The target was a STY4528 family pathogenicity island replication protein from Enterobacteriaceae, possibly a single domain of it. Its binding site was largely helical, with neighboring strands and loops, and combined a hydrophobic patch with several basic side chains.

Target sequence: MKSDDRLLFLSNPQQSVPKRLLLARNLSPREKFTWQLLRLHACDDGSGVFPSYNELQGWLSDQPESEKASRSTVSNALMMLRITRWLSLCQRLRDEQSGRITGNLYALHDAPLTHADACRMDS

Starting antibody Fv: VH: EVQLVESGGGLIQPGGSLRLSCAASGLTFDVYLMSWVRQAPGKGLEWVSVIRDYTTINYADSVKGRFTISRDNSKNTLYLQMNSLRAEDTAVYYCARFSIEDSSWGQGTLVTVSS VL: DIQMTQSPSSLSASVGDRVTITCQASQDIFFLLNWYQQKPGKAPKLLIYDADFLQTGVPSRFSGSGSGTDFTFTISSLQPEDIATYYCQQFDPPNITFGQGTRLEIK

Computed backbone of the complex, before any changes:
């Protein structure tokens, strides 16, 4: 698990859940809900903490008060957000002392974006 | 543990048809991106088709119009209907489940297309 | 379809050697690249996803790097059990494309 992953929100922070997300035909309701769970944790300055698999497993269960969703269920939801361009992996985070990769920076989108558009950090 | 078992391979003449099946266990089948990948004898891996659900389907150009991928979530089974078979379709056909952090593969089923 | 070009097509190395395999995509695929190992008569096995993350249970001697169009797979100290064919895979549905493979042999 990548416990140090960060989550940036690329949008106007005053926007509600995007209509394009809710009406998208290439995402399931669970995947649309996963977007919203990520939005809850995202920050405009990139300081948001990506929820753990364990947390997402709990929130994505189909059975209230029952078992967690599987790790594969969580992985599939995140995969679909990435391949439909609602979530982008933008950067490897490194420990400055060791140079080892400690986590990832993801950008969460309020519209589908190419990786280039989502991950351009120069402005 | 995810297990994928392919069946339905065999010898067929050019122009013939064959239906492959892949039985899946150890996963919630209806939420997964499932795929067929083939490997001709002594050659590399070639992706054939992908399905997630009835609305997300794609094919390699080499098989478009001839192959049809489908799934039956009540039976946890993936299918590949292969029509108008050609000698170049001869390969081991793998059933695979792909995600970002994982992939699961069957052991493959051999399809031989020859006169 | 994009094209994935692997180099070399085959190589032979001694136990303990550092082995490097490269993969070039015909267009920008960002980090969306996996590395697979396939032993004779077996299904492929995922080793590395998203260019540089090791799959659970994969030995740390395996590593990947790169982004965009140029990617590298490295075995830091070759072991006898690493005899296999290695494939890069672009994973950007609706298209999934494999490189042509690199056959690795122990000298």
């Amino acid at each position: 698990m990548k416990s140090d992953d960060r989550l940036l929100f690329l949008s106007n922070p005053q926007q509600s859940v995007p209509k394009r997300l809710l009406l998208a035909r290439n995402l399931s309701p669970r995947e649309k809900f996963t977007w919203q769970l990520l939005r809850l944790h995202a920050c405009d300055d990139g300081s948001g903490v990506f929820p753990s698999y364990n947390e997402l497993q709990g929130w994505l269960s189909d059975q209230p008060e029952s078992e967690k969703a599987s790790r594969s269920t969580v992985s599939n939801a995140l995969m679909m957000l990435r391949i439909t361009r609602w979530l982008s992996l933008c950067q490897r985070l490194r420990d400055e002392q060791s140079g080892r990769i400690t986590g990832n920076l993801y950008a969460l989108h309020d519209a589908p974006l190419t990786h280039a558009d989502a991950c351009r950090m120069d402005s | 543990e995810v297990q994928l078992v392919e069946s339905g391979g065999g010898l067929i003449q050019p122009g013939g048809s064959l239906r492959l099946s892949c039985a899946a266990s150890g996963l919630t089948f209806d939420v997964y991106l499932m795929s067929w990948v083939r490997q001709a004898p002594g050659k590399g891996l070639e992706w054939v088709s992908v399905i997630r659900d009835y609305t997300t389907i794609n094919y390699a150009d080499s098989v478009k119009g001839r192959f049809t991928i489908s799934r039956d979530n009540s039976k946890n089974t993936l299918y590949l209907q292969m029509n108008s078979l050609r000698a170049e379709d001869t390969a081991v056909y793998y059933c695979a489940r792909f995600s970002i952090e994982d992939s699961s593969w069957g052991q493959g089923t051999l399809v031989t297309v020859s006169s | 379809d994009i094209q994935m070009t692997q180099s070399p097509s085959s190589l032979s190395a001694s136990v303990g050697d550092r082995v490097t395999i490269t993969c070039q995509a015909s267009q920008d695929i960002f980090f969306l690249l996996n590395w697979y190992q396939q032993k004779p008569g077996k299904a492929p096995k995922l080793l590395i996803y998203d260019a540089d993350f090791l799959q659970t249970g994969v030995p740390s001697r395996f590593s990947g790097s790169g982004s965009g169009t140029d990617f590298t797979f490295t075995i830091s100290s070759l072991q006898p059990e690493d005899i296999a064919t290695y494939y890069c895979q672009q994973f950007d549905p609706p298209n999934i494309t494999f490189g042509q493979g690199t056959r690795l042999e122990i000298k």

Residues are numbered sequentially along each chain, not by an antibody convention. All structures and binding effects described here were computed, not measured.

In the starting complex, heavy-chain Leu33 and Ile100 and light-chain Phe91 gathered around target Met79. Light-chain aspartates paired with target Arg82, Arg85 and Arg92. Each variant was compared with the template, the best design up to that point.

## Variant 1

The heavy chain received asparagine in place of Thr55 and phenylalanine in place of Glu101. The threonine had grazed target Arg25, and the glutamate target Tyr53 and Ser75. Predicted affinity fell, and the starting design remained the template. No reliable pose emerged, so contacts could not explain the loss.

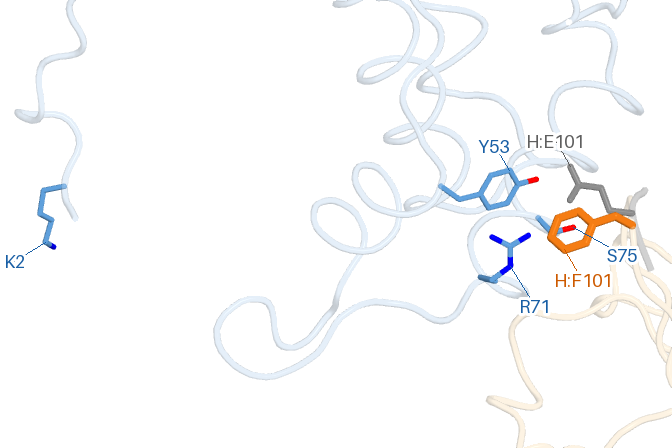
Phenylalanine (orange) in place of heavy-chain Glu101 (gray), with target Lys2, Tyr53, Arg71 and Ser75 (blue). Here and below, any dashes link polar atoms that lie close in one sampled model; some don't hold up in repeat predictions, and the text doesn't count them.

## Variant 2

Leucine in place of heavy-chain Ile100 accompanied serine in place of light-chain Asp50. The isoleucine had rested against target Met79 and Arg82, while the aspartate had formed a salt bridge with Arg82 and contacted Leu89 and the Arg92 backbone. The pair lowered predicted affinity. The complex could not be modelled with confidence, leaving loss of the salt bridge as only a possible cause.

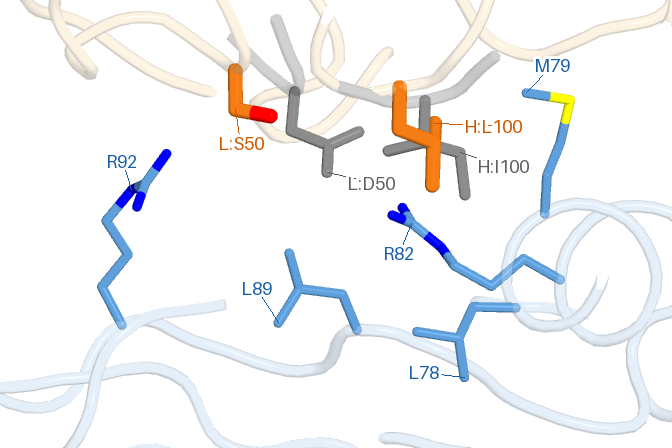
Leucine in place of heavy-chain Ile100 and serine in place of light-chain Asp50, with target Met79, Arg82, Leu89 and Arg92.

## Variant 3

This variant had asparagine in place of heavy-chain Asp53, which lacked a stable contact, and glycine in place of light-chain Phe30, which lay against target His115. Predicted affinity rose sharply, and both mutations entered the template.

The asparagine only brushed target Arg25, and the glycine His115. Nearby, however, heavy-chain Thr55 gained a hydrogen bond to the target Arg25 backbone, and light-chain Asp92 packed against and hydrogen-bonded to target His115. Removing the ring may have let the light chain settle closer, although neither mutation was tested alone.

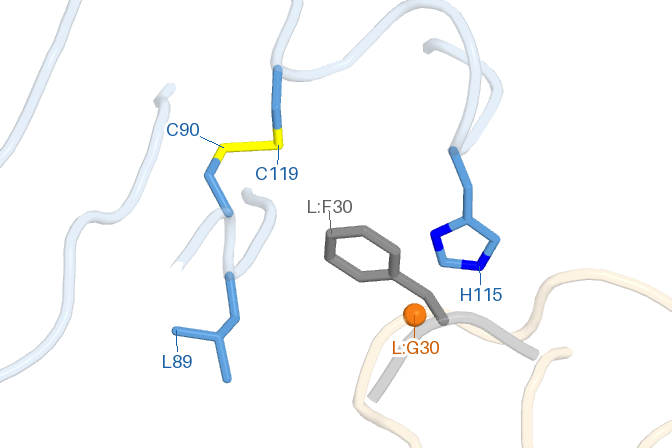
Glycine in place of light-chain Phe30, with target Leu89, Cys90, His115 and Cys119.

## Variant 4

Heavy-chain CDR-H3 took tryptophan in place of Glu101 and glycine in place of Asp102. The glutamate had packed against and hydrogen-bonded to target Tyr53, whereas the aspartate had no regular partner. Predicted affinity declined. The tryptophan lay against target Ser75, Leu78 and Met79, the glycine stayed unengaged, and heavy-chain Thr55 lost its hydrogen bond. The new packing may not have repaid the lost polar contacts, or glycine may have loosened the loop.

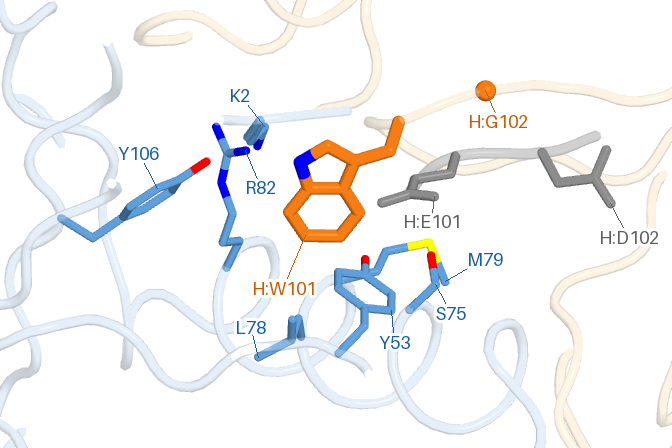
Tryptophan and glycine in place of heavy-chain Glu101 and Asp102, with target Tyr53, Ser75, Leu78 and Met79.

## Variant 5

Glutamate in place of the unengaged heavy-chain Asp102 was combined with aspartate in place of light-chain Phe53, whose ring had touched target Lys2 and Asn104. Predicted affinity rose, and this variant became the template.

The new aspartate formed salt bridges with target Lys2 and Arg92, and the longer glutamate reached target Ser72 with a hydrogen bond. Heavy-chain Ser99 also bonded to target Ser75, and heavy-chain Ile100 met target Leu78. An acid plausibly suited the basic patch better than a ring, but either mutation could have contributed.

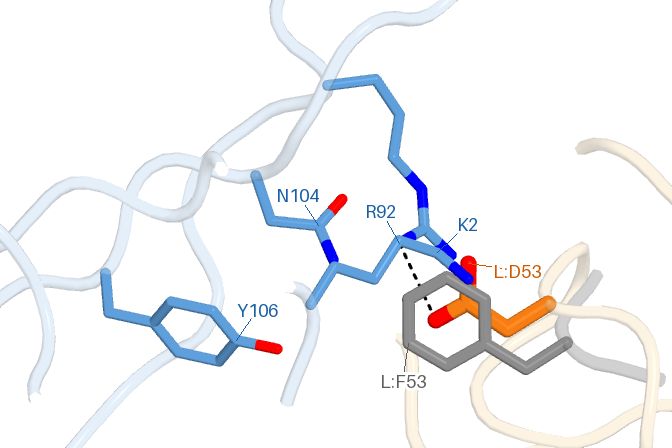
Aspartate in place of light-chain Phe53, with target Lys2, Arg92 and Asn104.

## Variant 6

The mutations were glutamine in place of heavy-chain Ser99, which had hydrogen-bonded to target Ser75, and alanine in place of light-chain Gly30, which had skimmed target His115. Together they raised predicted affinity and were carried forward.

The glutamine hydrogen-bonded to target Asn76 and lay along Met79, while the alanine methyl group packed against His115. These gains apparently outweighed the packing lost by heavy-chain Ile100, Glu101 and Glu102.

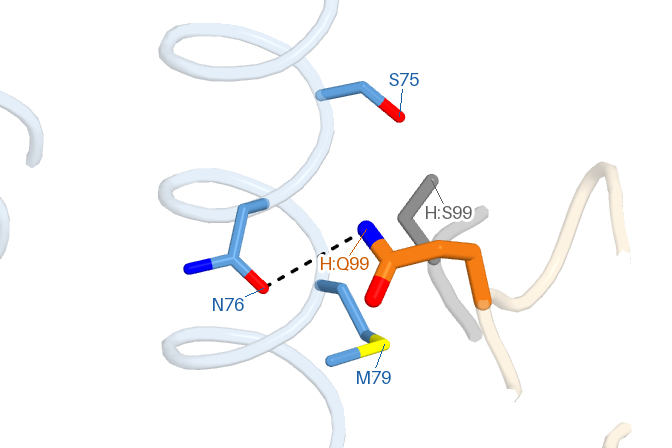
Glutamine in place of heavy-chain Ser99, with target Ser75, Asn76 and Met79.

## Variant 7

The heavy chain carried aspartate in place of Val31, which had a backbone hydrogen bond to target Asn76, and serine in place of Tyr54, which had no lasting contact. Predicted affinity was essentially unchanged, and the template was kept. The backbone bond survived and the serine found no partner, suggesting that these side chains contributed little.

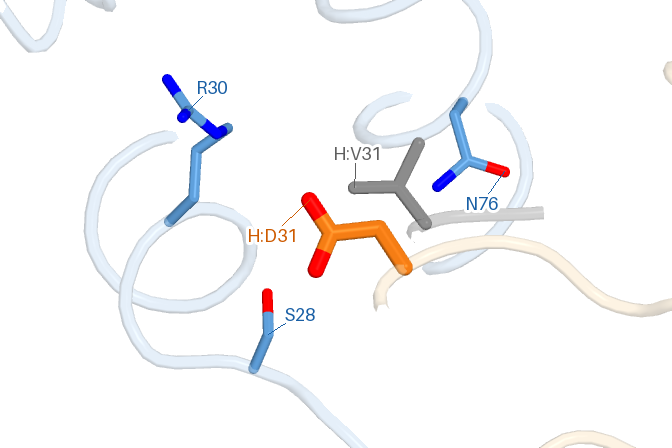
Aspartate in place of heavy-chain Val31, with target Ser28, Arg30 and Asn76.

## Variant 8

Light-chain CDR-L1 received tyrosine in place of Asp28 and proline in place of Leu32. The aspartate had lightly touched target His115 and Ala116, and the leucine Arg82 and His115. Predicted affinity fell steeply.

The tyrosine grazed target Asp122, and the proline Arg82 and Leu89. Light-chain Phe31 shifted from target Leu89 to Arg82, and light-chain Ala30 and Asp50 lost their packing. Proline restricts the backbone and may have distorted the loop.

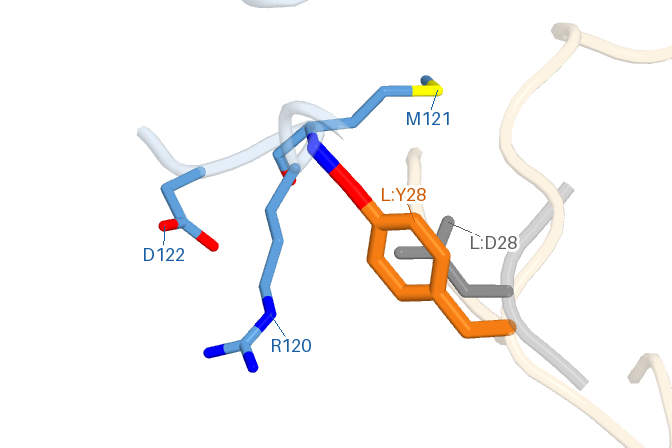
Tyrosine in place of light-chain Asp28, with the old binder overlaid on the new pose beside target Arg120, Met121 and Asp122.

## Variant 9

The light chain had serine in place of Asp52 and tyrosine in place of Asp92. These acids had formed salt bridges with target Arg92 and Arg85, respectively, and the second had also held target His115. A fall in predicted affinity followed. Both replacements hydrogen-bonded to the same arginines, but heavy-chain Gln99 lost its contacts. Neutral hydroxyl groups were probably weaker partners for arginine than carboxylates.

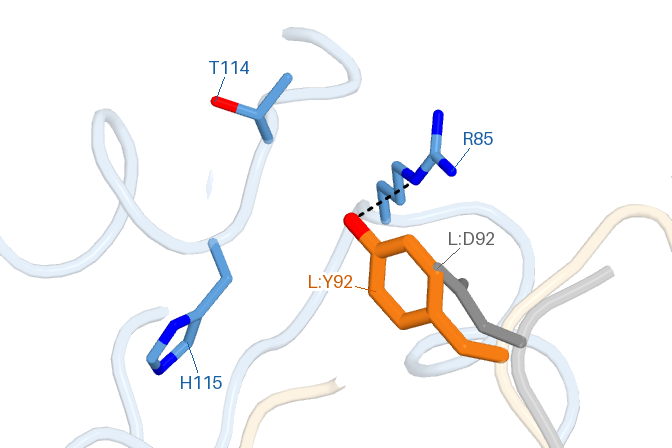
Tyrosine in place of light-chain Asp92, with target Arg85, Thr114 and His115.

## Variant 10

Methionine in place of heavy-chain Glu101 came with valine in place of light-chain Phe91. In this template, the glutamate had hydrogen-bonded to the target Met1 backbone, and the ring had covered target Met79 and Ile83. Predicted affinity dropped. The methionine packed against target Tyr53, but the valine scarcely reached Ile83. Poorer coverage of the hydrophobic patch and loss of the glutamate's bond were both plausible causes.

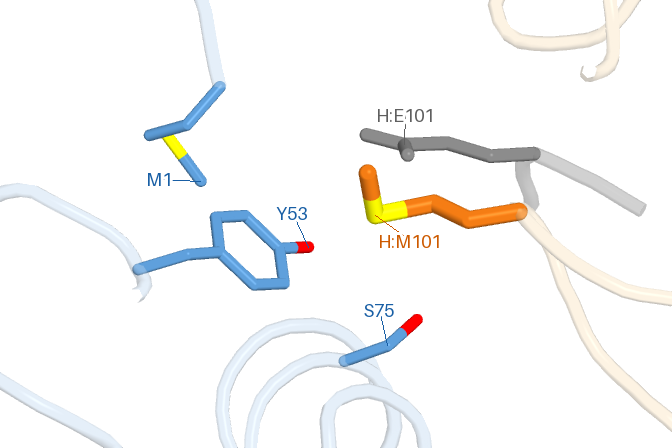
Methionine in place of heavy-chain Glu101, with target Met1, Tyr53 and Ser75.

## Variant 11

This variant put asparagine in place of heavy-chain Tyr32 and valine in place of light-chain Ala30, which had packed against target Asn76 and His115, respectively. The fall in predicted affinity was large.

The valine still met target His115, but the asparagine hardly touched Asn76. Heavy-chain Gln99 lost its contacts, and light-chain Phe91 left target Ile83. Losing the ring or adding a branched side chain may have unsettled the central interface.

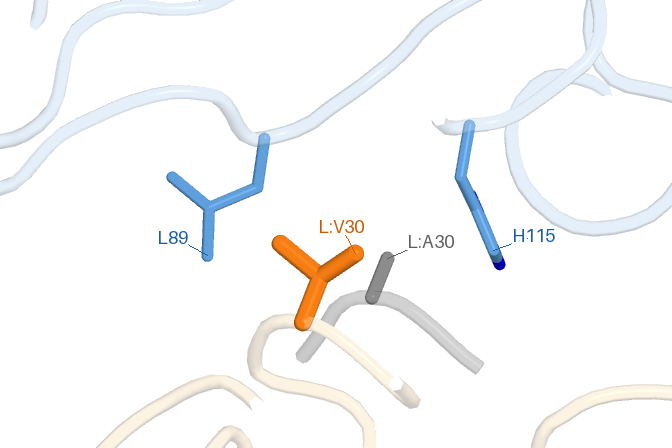
Valine in place of light-chain Ala30, with target Leu89 and His115.

## Variant 12

Leucine in place of heavy-chain Ile100 was paired this time with valine in place of light-chain Phe31. The isoleucine had contacted target Met79 and Arg82, and the phenylalanine Leu89. Predicted affinity dropped markedly.

Both replacements kept those contacts, and the leucine added target Leu78, so local packing did not explain the result. The cost may have been indirect, since heavy-chain Gln99 lost its bond to target Asn76 and light-chain Asp92 released target His115.

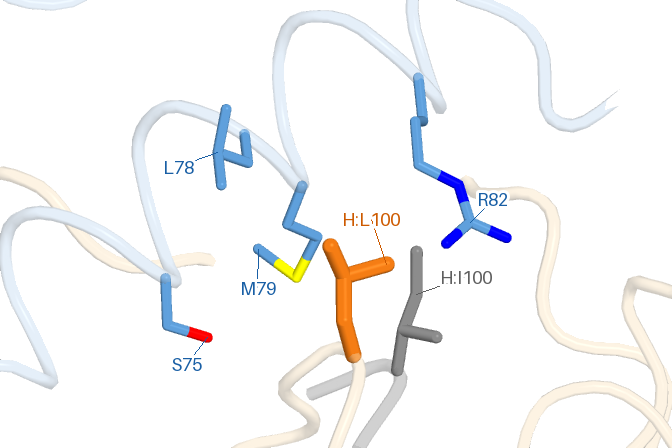
Leucine in place of heavy-chain Ile100, with target Leu78, Met79 and Arg82.

## Variant 13

The heavy chain took threonine in place of Tyr32 and glutamine in place of Arg52. The tyrosine had rested on target Asn76, while the arginine had paired with target Glu31 and lain against Met80. Predicted affinity decreased. The glutamine kept the packing without the salt bridge, and the threonine only brushed target Ser72 and Asn76. A new hydrogen bond from heavy-chain Arg97 to target Ser72 apparently did not compensate.

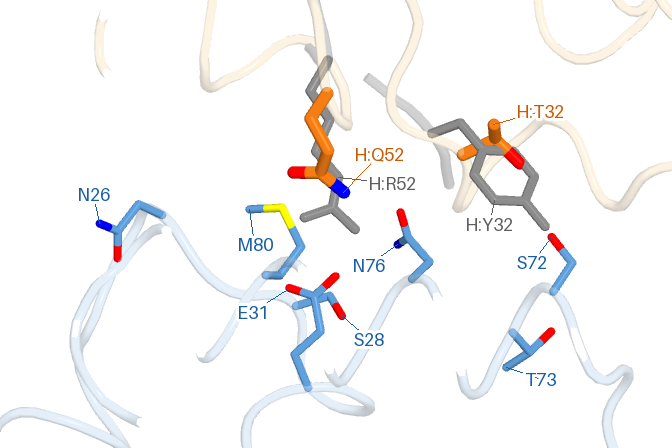
Glutamine and threonine in place of heavy-chain Arg52 and Tyr32, with target Glu31, Ser72, Asn76 and Met80.

## Variant 14

Threonine was introduced in place of both heavy-chain Tyr32, which adjoined target Asn76, and light-chain Ala30, which adjoined target His115. The combination reduced predicted affinity. Packing against target His115 persisted, and heavy-chain Arg97 again bonded to target Ser72. However, target Asn76 had little contact with heavy-chain Thr32 and lost its bond to heavy-chain Gln99, which may explain the decline.

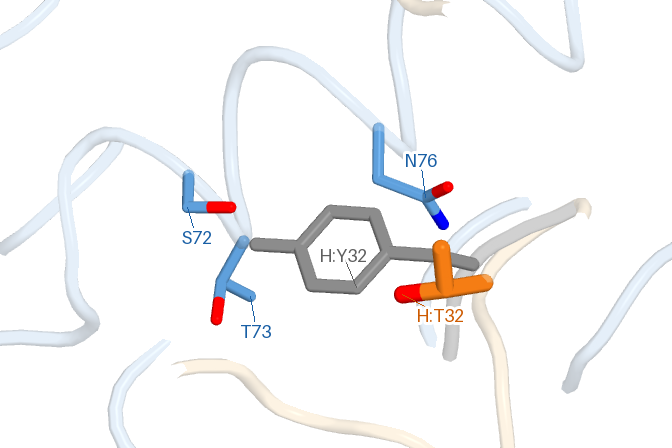
Threonine in place of heavy-chain Tyr32, with target Ser72, Thr73 and Asn76.

## Variant 15

Threonine in place of heavy-chain Leu33 accompanied asparagine in place of light-chain Asp53. The leucine had packed against target Met79 and Met80, and the aspartate had bridged target Lys2 and Arg92. Predicted affinity fell. The threonine made only glancing contacts, the asparagine offered just a hydrogen bond to target Lys2, and heavy-chain Gln99 disengaged. Hydrophobic packing and charge pairing both seemed to have weakened.

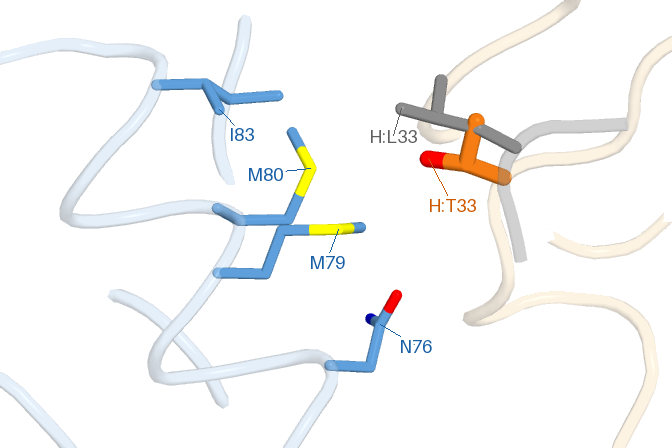
Threonine in place of heavy-chain Leu33, with target Asn76, Met79 and Met80.

## Variant 16

The heavy chain had leucine in place of Tyr32, which had touched target Asn76, and tyrosine in place of Arg52, which had engaged target Glu31 and Met80. Predicted affinity fell sharply.

The leucine packed against target Asn76, Met79 and Met80, and the new tyrosine against Met80 and Ile83. The salt bridge disappeared, while heavy-chain Leu33 and light-chain Phe91 lost target Met80 and Ile83, respectively. The new packing may therefore have merely displaced existing contacts while sacrificing a charge pair.

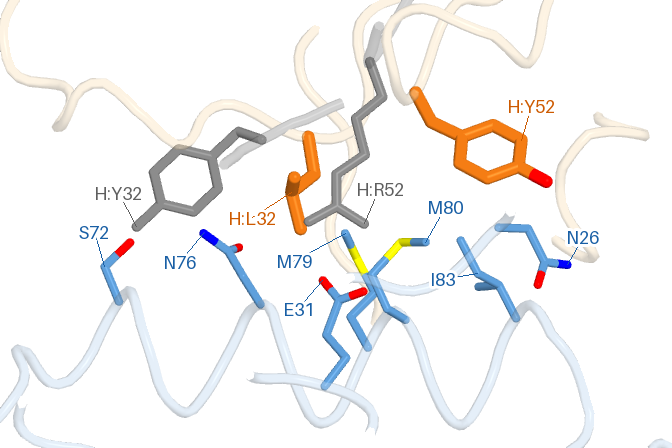
Tyrosine and leucine in place of heavy-chain Arg52 and Tyr32, with target Glu31, Asn76, Met79, Met80 and Ile83.

## Variant 17

Tyrosine in place of heavy-chain Glu101 was combined with serine in place of light-chain Asp92. The glutamate had bonded to the target Met1 backbone, and the aspartate to target Arg85 and His115. A large drop in predicted affinity resulted. Both new side chains only skimmed the target, and heavy-chain Gln99 lost its bond to target Asn76. Removing the acids' polar contacts without firm replacements was the likely cause.

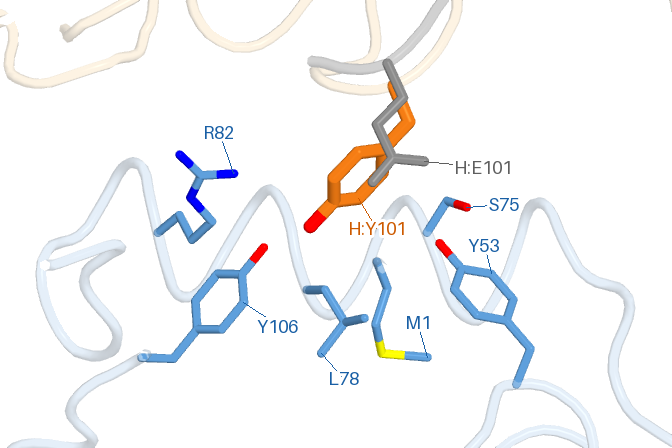
Tyrosine in place of heavy-chain Glu101, with target Met1, Tyr53, Ser75, Leu78 and Arg82.

## The resulting design

Variant 6 was the best design, with predicted affinity far above that of the start and an interface modelled with moderate confidence. It differed from the start by heavy-chain Asn53, Gln99 and Glu102 and light-chain Ala30 and Asp53.

Final sequence: VH: EVQLVESGGGLIQPGGSLRLSCAASGLTFDVYLMSWVRQAPGKGLEWVSVIRNYTTINYADSVKGRFTISRDNSKNTLYLQMNSLRAEDTAVYYCARFQIEESSWGQGTLVTVSS VL: DIQMTQSPSSLSASVGDRVTITCQASQDIAFLLNWYQQKPGKAPKLLIYDADDLQTGVPSRFSGSGSGTDFTFTISSLQPEDIATYYCQQFDPPNITFGQGTRLEIK

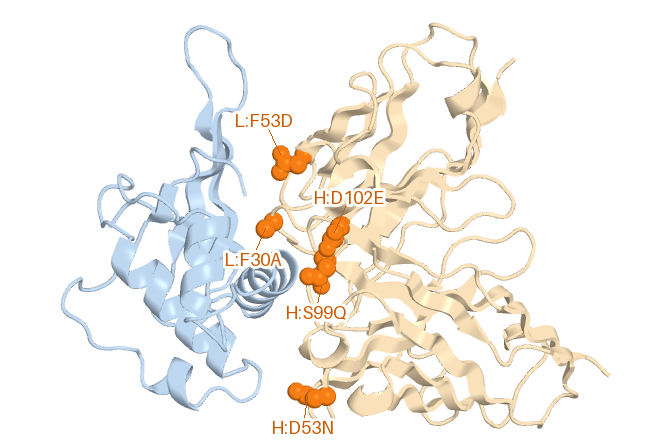
The final complex, with the target pale blue, the binder pale orange and side chains that differ from the start as orange spheres.

Because mutations came in pairs, preferences at single positions remained inferences. The predictions favored hydrophobic coverage of target Met79, Met80 and Ile83 by heavy-chain Leu33 and Ile100 and light-chain Phe91 and Pro93, with light-chain Phe31 on target Leu89. Beside target Asn76, they favored the ring of heavy-chain Tyr32 and the amide of heavy-chain Gln99. Opposite target His115, they favored a small residue at light-chain position 30.

Around this center, the predictions favored complementary charges: acids at light-chain positions 50, 52, 53 and 92 facing target Lys2, Arg82, Arg85 and Arg92, and heavy-chain Arg52 facing target Glu31. They disfavored variants that neutralized these charges, shrank or reshaped the central hydrophobic side chains, put proline at light-chain position 32, or exchanged heavy-chain Glu101 for a bulky uncharged residue.